User: The target is a bacterial pyrrolo-quinoline quinone repeat domain-containing protein.

Target sequence: MKGARHIPGPQGLPLFKPPYGRLVAIDLNAGDILWTIANGDGPRDHPAIAHLNLPPLGQGGRVAPLVTKTLVFLGDGANIGGAFLPEGSGSRMFRAYDKATGDRVWEMALPGGTTAAPISYMAGGTQYIVVAVGWEDMESEYVALALP

Starting binder: SLADAFAAAGADADDPFTADVDLTDSGREDYRVRMKRSPDADDPSLYRETIELYDKDDGEKRFKLVVYASADGSRAEIVEFAEIVLERLVREFQ

In silico complex, binder last:
């Protein structure tokens, strides 16, 4: 498929209608969509559209979630990928959503955008969320978040 | 081990804390860990533990791990966690 390359839209905005990054929860027993949300703001602050005060548009990027008992963790992806990523892809933001409702319950800027799915690990009675991050020329690193 | 070295340093461990460790069960302390704690600039309830692993044979930094944890959390638990992660990273990428 030659279409693996990203084709930029007008003024550097994506060609397609938002949301540009979505998180969808599906009840596998019923086969129904439980909720759908935009993951992050996306390009809503772009100079060409900032005056519109748009709702969160979703951050473009290649990301995979971690699902726990009550939460879904999802980053925005690193801006590393050259011609295969839309311009403006990725951000340093990492978020937790309520698994039942899709409500965003927490977010934090990491040193870089996520480059892999997060994992959960237990050590000494503490749960850690571990994720690899990177950004452009940044030295790659791992981030771990100790959960309360 | 890193956990043992940190425990031996006690509450007055240096910052940055440095220890040579055997992460591969080789019988040699082939790696050096450098660990520095700092408060998070944006959230005063958090500390960042920045943990860097160096290969002693060539001096190259192999991995960097940043642990965000509560300011009132146990640093010893972070060290235990970090050692497990570093052992796995070394094994995976050797």
């Amino acid at each position: 498929m030659k279409g693996a390359r990203h084709i930029p839209g007008p003024q550097g905005l994506p060609l397609f209608k938002p949301p540009y990054g979505r998180l969808v929860a599906i009840d596998l027993n019923a086969g129904d969509i439980l909720w759908t949300i935009a993951n992050g703001d996306g390009p809503r602050d772009h100079p060409a559209i900032a005056h519109l005060n748009l709702p969160p548009l979703g951050q473009g990027g290649r990301v995979a979630p971690l699902v726990t008992k009550t939460l879904v963790f999802l980053g925005d992806g690193a801006n590393i990928g050259g011609a295969f990523l839309p311009e403006g892809s990725g951000s340093r933001m990492f978020r937790a959503y309520d698994k039942a409702t899709g409500d965003r319950v927490w977010e934090m800027a990491l040193p870089g955008g996520t480059t892999a799915a997060p994992i959960s690990y237990m050590a000494g009675g503490t749960q850690y969320i571990v994720v690899a991050v990177g950004w452009e020329d940044m030295e790659s690193e791992y981030v771990a978040l100790a959960l309360p | 081990s890193l956990a043992d070295a940190f425990a031996a340093a006690g509450a007055d461990a240096d910052d940055p804390f440095t220890a040579d460790v055997d992460l591969t069960d080789s019988g040699r302390e082939d790696y050096r860990v450098r660990m520095k704690r700092s408060p998070d600039a944006d959230d005063p309830s958090l500390y960042r533990e920045t943990i860097e692993l160096y290969d002693k044979d060539d001096g190259e930094k192999r991995f960097k791990l940043v642990v965000y944890a509560s300011a009132d959390g146990s640093r010893a638990e972070i060290v235990e966690f970090a050692e497990i992660v570093l052992e796995r990273l070394v094994r995976e990428f050797q």

All structures and binding outcomes here are computed, not measured.

After F81D/L89K, does the binder attach to the target better?

Expert: No, it is predicted to attach far less well, with no reliable bound arrangement. In the starting binder, helix residue F81 nestles among target Y121, A123, Y128, V130 and A144, while L89 rests against target Y142. Charges probably suit these hydrophobic surfaces poorly, though neither change is tested alone.

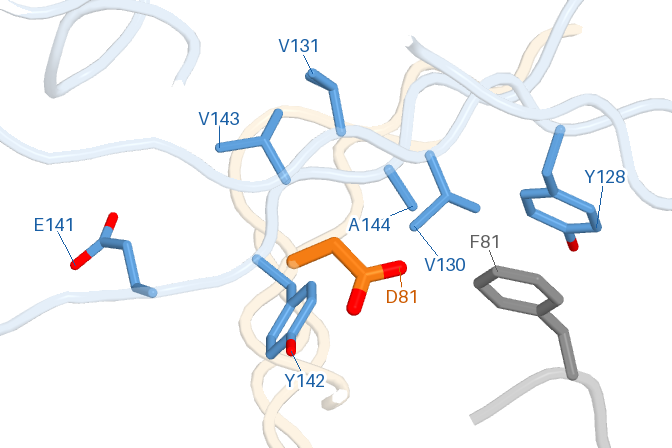
F81D overlaid on the starting pose near target Y128, V130 and A144, with the old side chain gray, the new one orange and target residues blue. Here and below, any dashes link polar atoms that lie close in one sampled model; some don't hold up in repeat predictions, and the text doesn't count them.

User: What is your best estimate for G73Q: does it strengthen, weaken or preserve binding?

Expert: Strengthens, by this estimate, making this mutant the current lead. The binder's loop glycine has no lasting target contact. Glutamine lies against target A146 and hydrogen-bonds to the backbone of A146 and L147, so its reach and polar tip likely add an anchor.

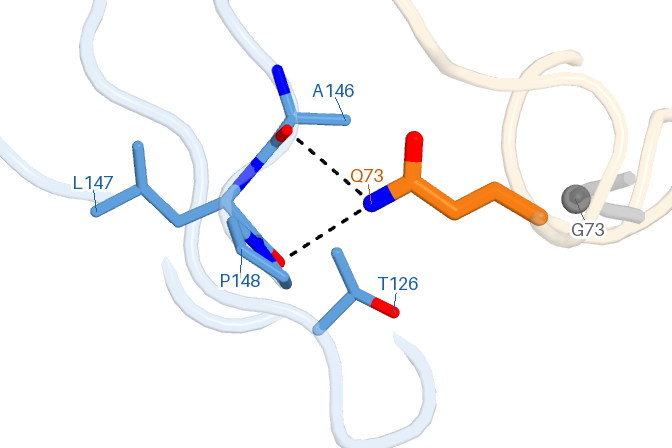
G73Q with target T126, A146, L147 and P148.

User: Suppose L65M/E77D/F81W/F93H were present. Would this be a poorer binder?

Expert: Yes, a far poorer one in the prediction. Binder M65 still meets target Y142, and W81 touches the same residues as F81. Shortening binder E77 removes a faint contact with target T126, and H93 loses the phenylalanine's brush with Y142. Tryptophan may be too bulky, but these small contact differences do not explain the drop.

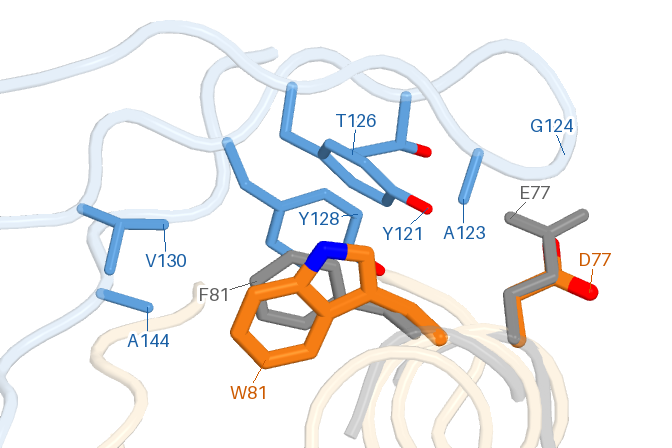
F81W and E77D with target Y121, G124, T126 and Y128.

User: Relative to the current lead, would K61R raise or lower binding?

Expert: Neither; it is expected to leave binding unchanged. Both positive side chains form a salt bridge from this binder loop to target E139.

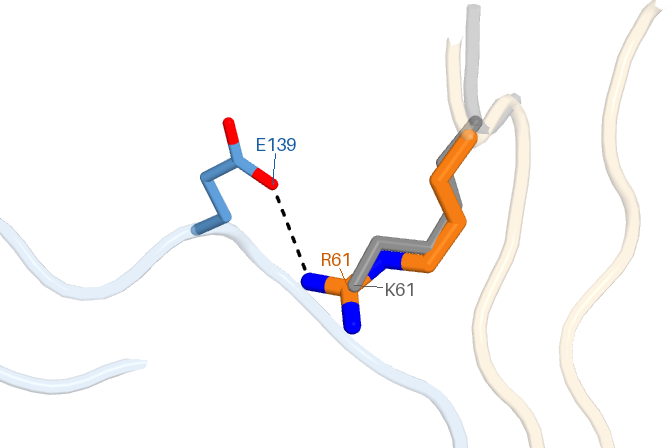
K61R with target E139.

User: Does D25G/D42Q/V66T/E80M strengthen binding?

Expert: Yes, it strengthens predicted binding, and all four changes enter the current lead. Binder strand residue 66 keeps its backbone hydrogen bonds to target Y142 and A144, while threonine's hydroxyl adds one to E141. Unlike the aspartate it replaces, binder loop residue Q42 reaches target A109 and bonds to its backbone. Binder positions 25 and 80 make no lasting contact before or after. The new bonds plausibly help, but no change can take sole credit.

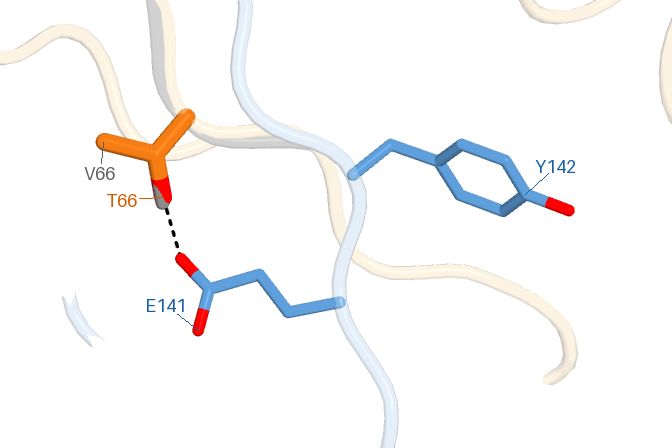
V66T with target E141 and Y142.

User: Is K61E/L65Q an upgrade or a downgrade?

Expert: A predicted downgrade. Binder E61 replaces the salt bridge with a like charge near target E139, and polar Q65 only grazes the Y142 ring that leucine lies against. Either could hurt, despite new contacts from binder F63 to target Y142 and binder I78 to target Y128.

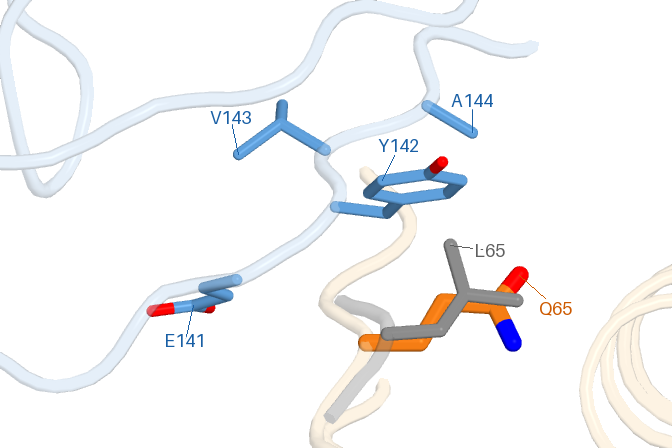
L65Q with target E141 and Y142.

User: Does the binder attach better after A5K?

Expert: No, it is predicted to attach about as before. Neither alanine nor lysine at this position in the binder's first helix engages the target.

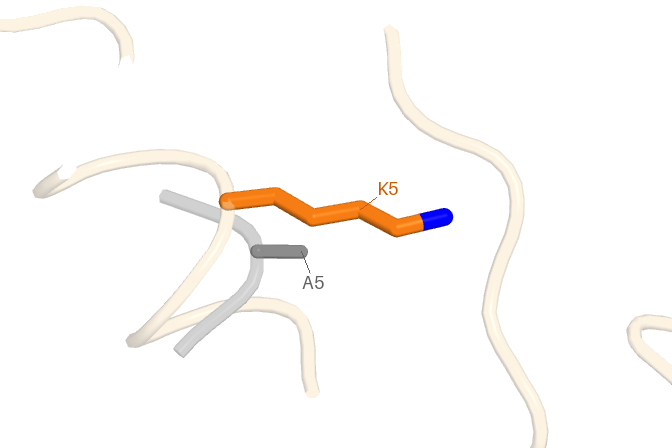
A5K, with no target residue close enough to draw.

User: How do you estimate T66F/Y68L affects binding?

Expert: It weakens it greatly, by this estimate, and the binder finds no dependable placement. In the current lead, both residues bond to the target's backbone, and Y68 also covers target M108, V143 and L145. Phenylalanine removes the hydroxyl that bonds to target E141 and may crowd the paired strands, while leucine offers less surface than tyrosine. Either could be responsible.

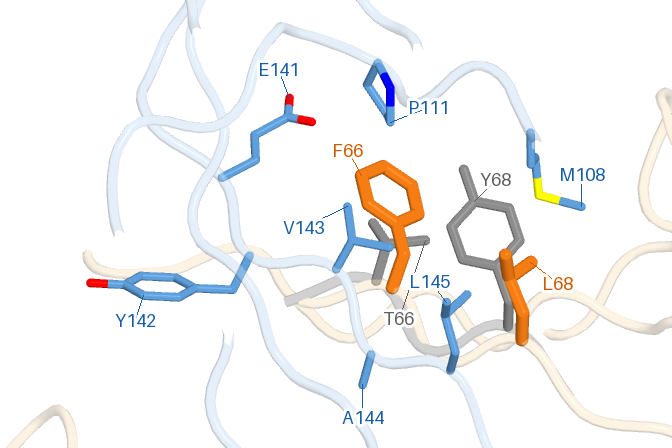
T66F and Y68L with target M108, E141, V143 and L145.

User: Suppose K61V were present. Would the binder be poorer?

Expert: No, about as good in the prediction. Valine gives up all contact with target E139, while binder L65 picks up target V143. The salt bridge appears dispensable, suggesting that the K61E/L65Q decline involves repulsion or the loss of leucine.

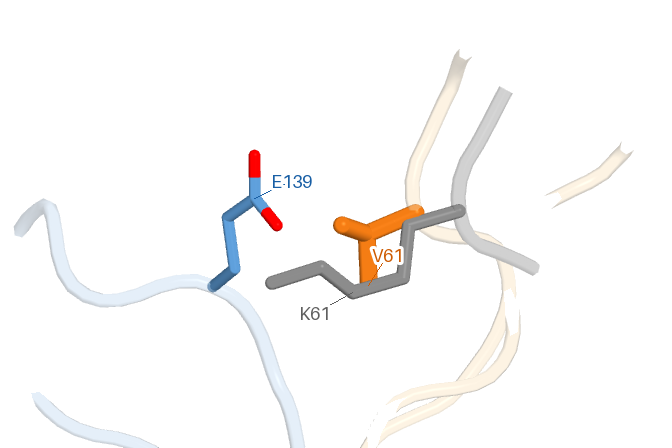
K61V with target E139.

User: Would L65A raise or lower binding against the current lead?

Expert: Lower it, according to the prediction. Alanine on the binder's strand still touches target Y142, and binder F63 gains contact there, but binder L89 loses it. Leucine's larger side chain probably holds a hydrophobic cluster together around that ring.

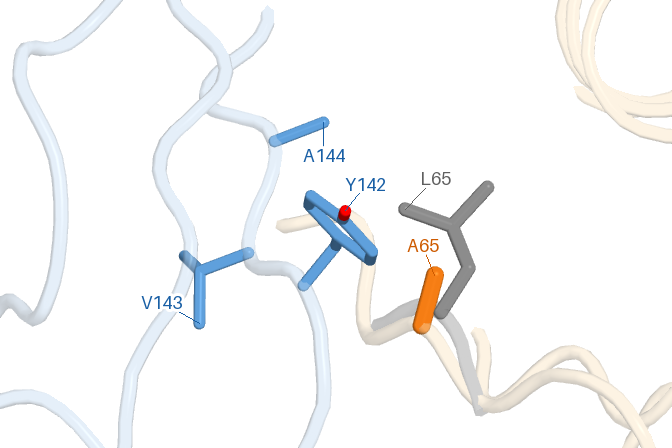
L65A with target Y142, V143 and A144.

User: Does F6L/R88D strengthen binding?

Expert: Yes, computed binding is stronger, and both changes join the current lead. Binder position 6 stays off the target, and helix residue 88 hydrogen-bonds to target Y121 as either arginine or aspartate. Elsewhere, binder V85 now meets Y121 and Q73 bonds to target Y128. The helix may sit more snugly, but which change is responsible is unclear.

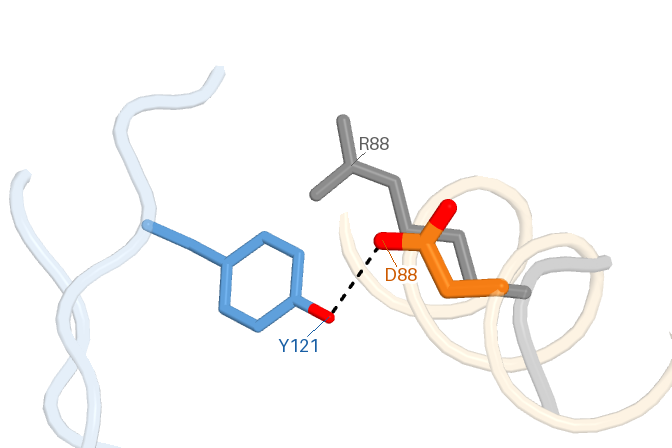
R88D with target Y121.

User: Is I84L an upgrade or a downgrade?

Expert: Neither; a predicted sideways move. Isoleucine in the binder's helix rests against target Y121, whereas leucine only skims Y121 and A123. A close fit here seems unnecessary.

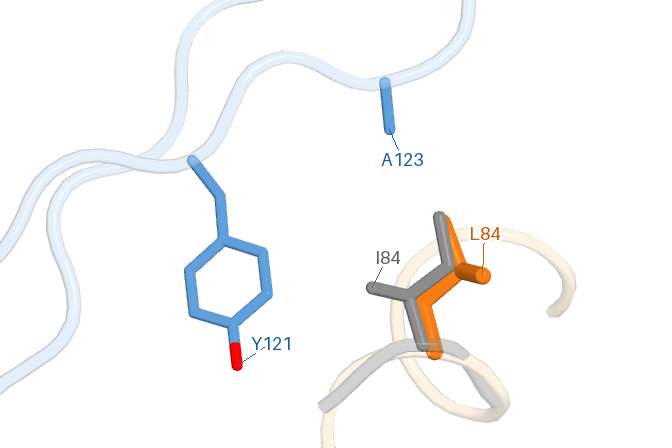
I84L with target Y121 and A123.

User: After S70P, does the binder attach better?

Expert: No, modelled binding is about as before. Serine in this binder loop has no lasting target contact, and proline merely brushes target A146. The loop seems to tolerate the stiffer residue.

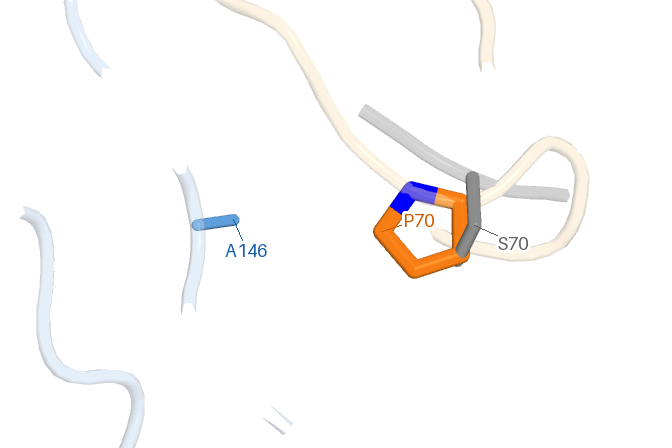
S70P with target A146.

User: What is your estimate for T24L/D40N?

Expert: It preserves binding, by this estimate. Both binder loop positions start without lasting target contact, and only N40 comes to graze target M108. Binder Q42, F63 and Q73 gain contacts with target M108, Y142 and T126, respectively, without a net benefit.

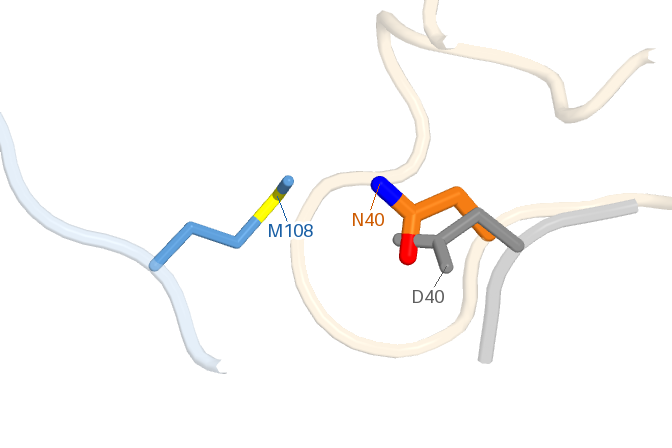
D40N with target M108.

User: Suppose K61R/S70P were present together. Would the binder be poorer?

Expert: No, it is expected to be about as good, as with each change alone. Binder R61 keeps the salt bridge to target E139, and P70 lightly touches target A146. Binder T66 loses its hydrogen bond to target E141, so that bond may not be essential.

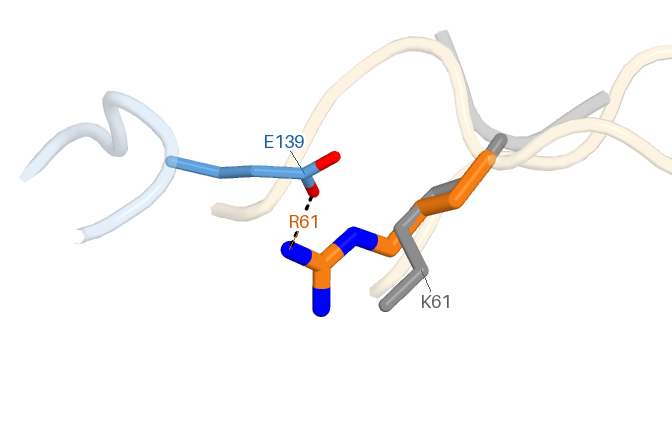
K61R with target E139.

User: Would K64L/F81L raise or lower binding?

Expert: Neither; predicted binding holds level. Binder strand residue 64 loses its salt bridge to target E141, but leucine lies against E139 and E141 and keeps the backbone bond to Y142. Binder L81 retains target Y121, A123 and Y128 while losing V130 and A144. New contacts from binder Y68 to target P111 and binder M80 to target G124 may compensate.

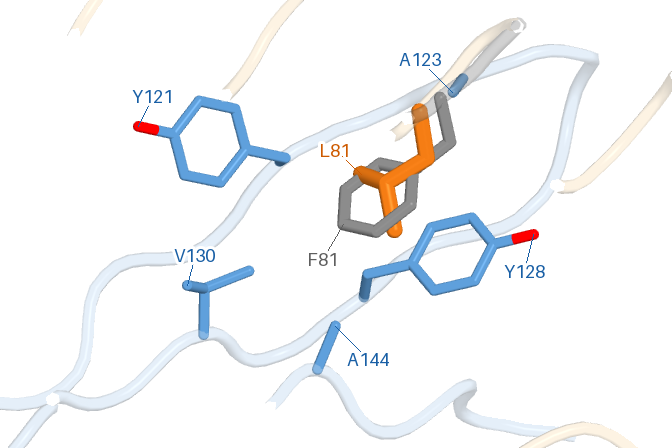
F81L with target Y121, A123, Y128, V130 and A144.

User: Does K64M/V67M strengthen binding?

Expert: No, predicted binding gets much weaker. Binder M64 loses the salt bridge to target E141 but still touches it, and M67 meets target Y128 and A144 as valine does. Binder Q42 loses its bond to target A109, and K61 fits less closely against target E139. Since K64L/F81L tolerates losing the same bridge, suspicion falls on V67M, which puts a long side chain in place of a compact, strand-favoring one. That change is not tested alone, however.

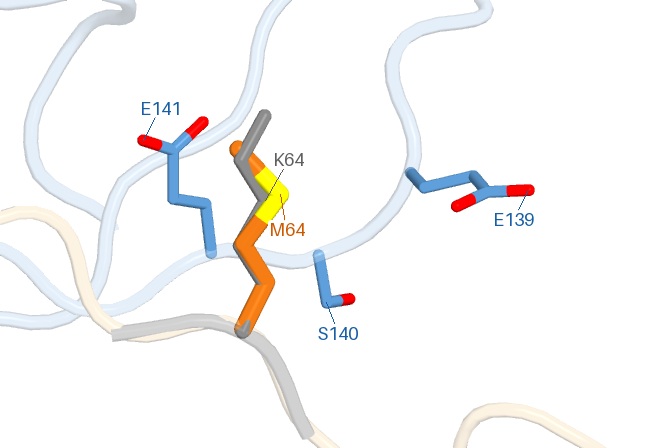
K64M with target E139, S140 and E141.

User: Which design is best overall, and what does this target want from a binder?

Expert: The best carries F6L/D25G/D42Q/V66T/G73Q/E80M/R88D. It is predicted to bind far better than the starting binder, with a confidently modelled interface.

Final binder: SLADALAAAGADADDPFTADVDLTGSGREDYRVRMKRSPDAQDPSLYRETIELYDKDDGEKRFKLTVYASADQSRAEIVMFAEIVLEDLVREFQ

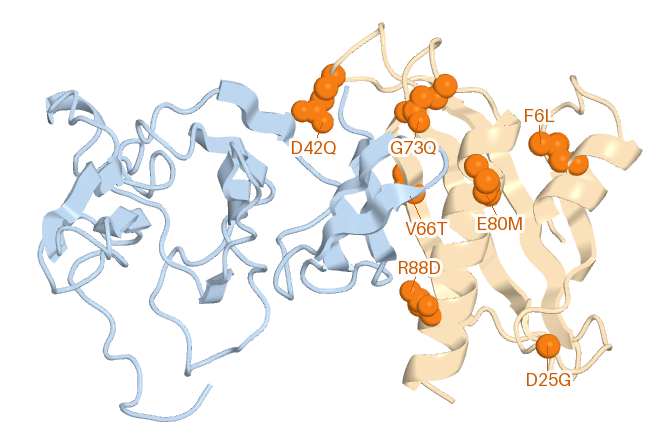
The final complex, with the target pale blue, the binder pale orange and side chains that differ from the start as orange spheres.

The predictions favor a binder strand, residues 64 to 68, paired backbone to backbone with target Y142 and A144. Along it, they favor leucine at 65 against target Y142, small branched residues at 66 and 67, and tyrosine at 68 over target M108, V143 and L145.

In the binder's adjoining helix, they favor phenylalanine at 81 in the patch around target Y121 and Y128, although leucine is tolerated alongside K64L. Hydrophobic residues at binder 84, 85 and 89 extend the cover over target Y121 and Y142.

Around the edges, they favor hydrogen-bonding side chains. Binder Q73, which bonds to target Y128 in the final model, is the one gain traced to a single change. Binder Q42, T66 and D88 arrive with other changes, so their individual value is less certain. The salt bridges from binder K61 and K64 appear optional.

The predictions argue against shrinking binder L65. More tentatively, because the changes come in combinations, they disfavor charges at binder 81 and 89, extra bulk at 66, 67 or 81, a polar residue at 65, loss of the ring at 68, and a negative charge facing target E139.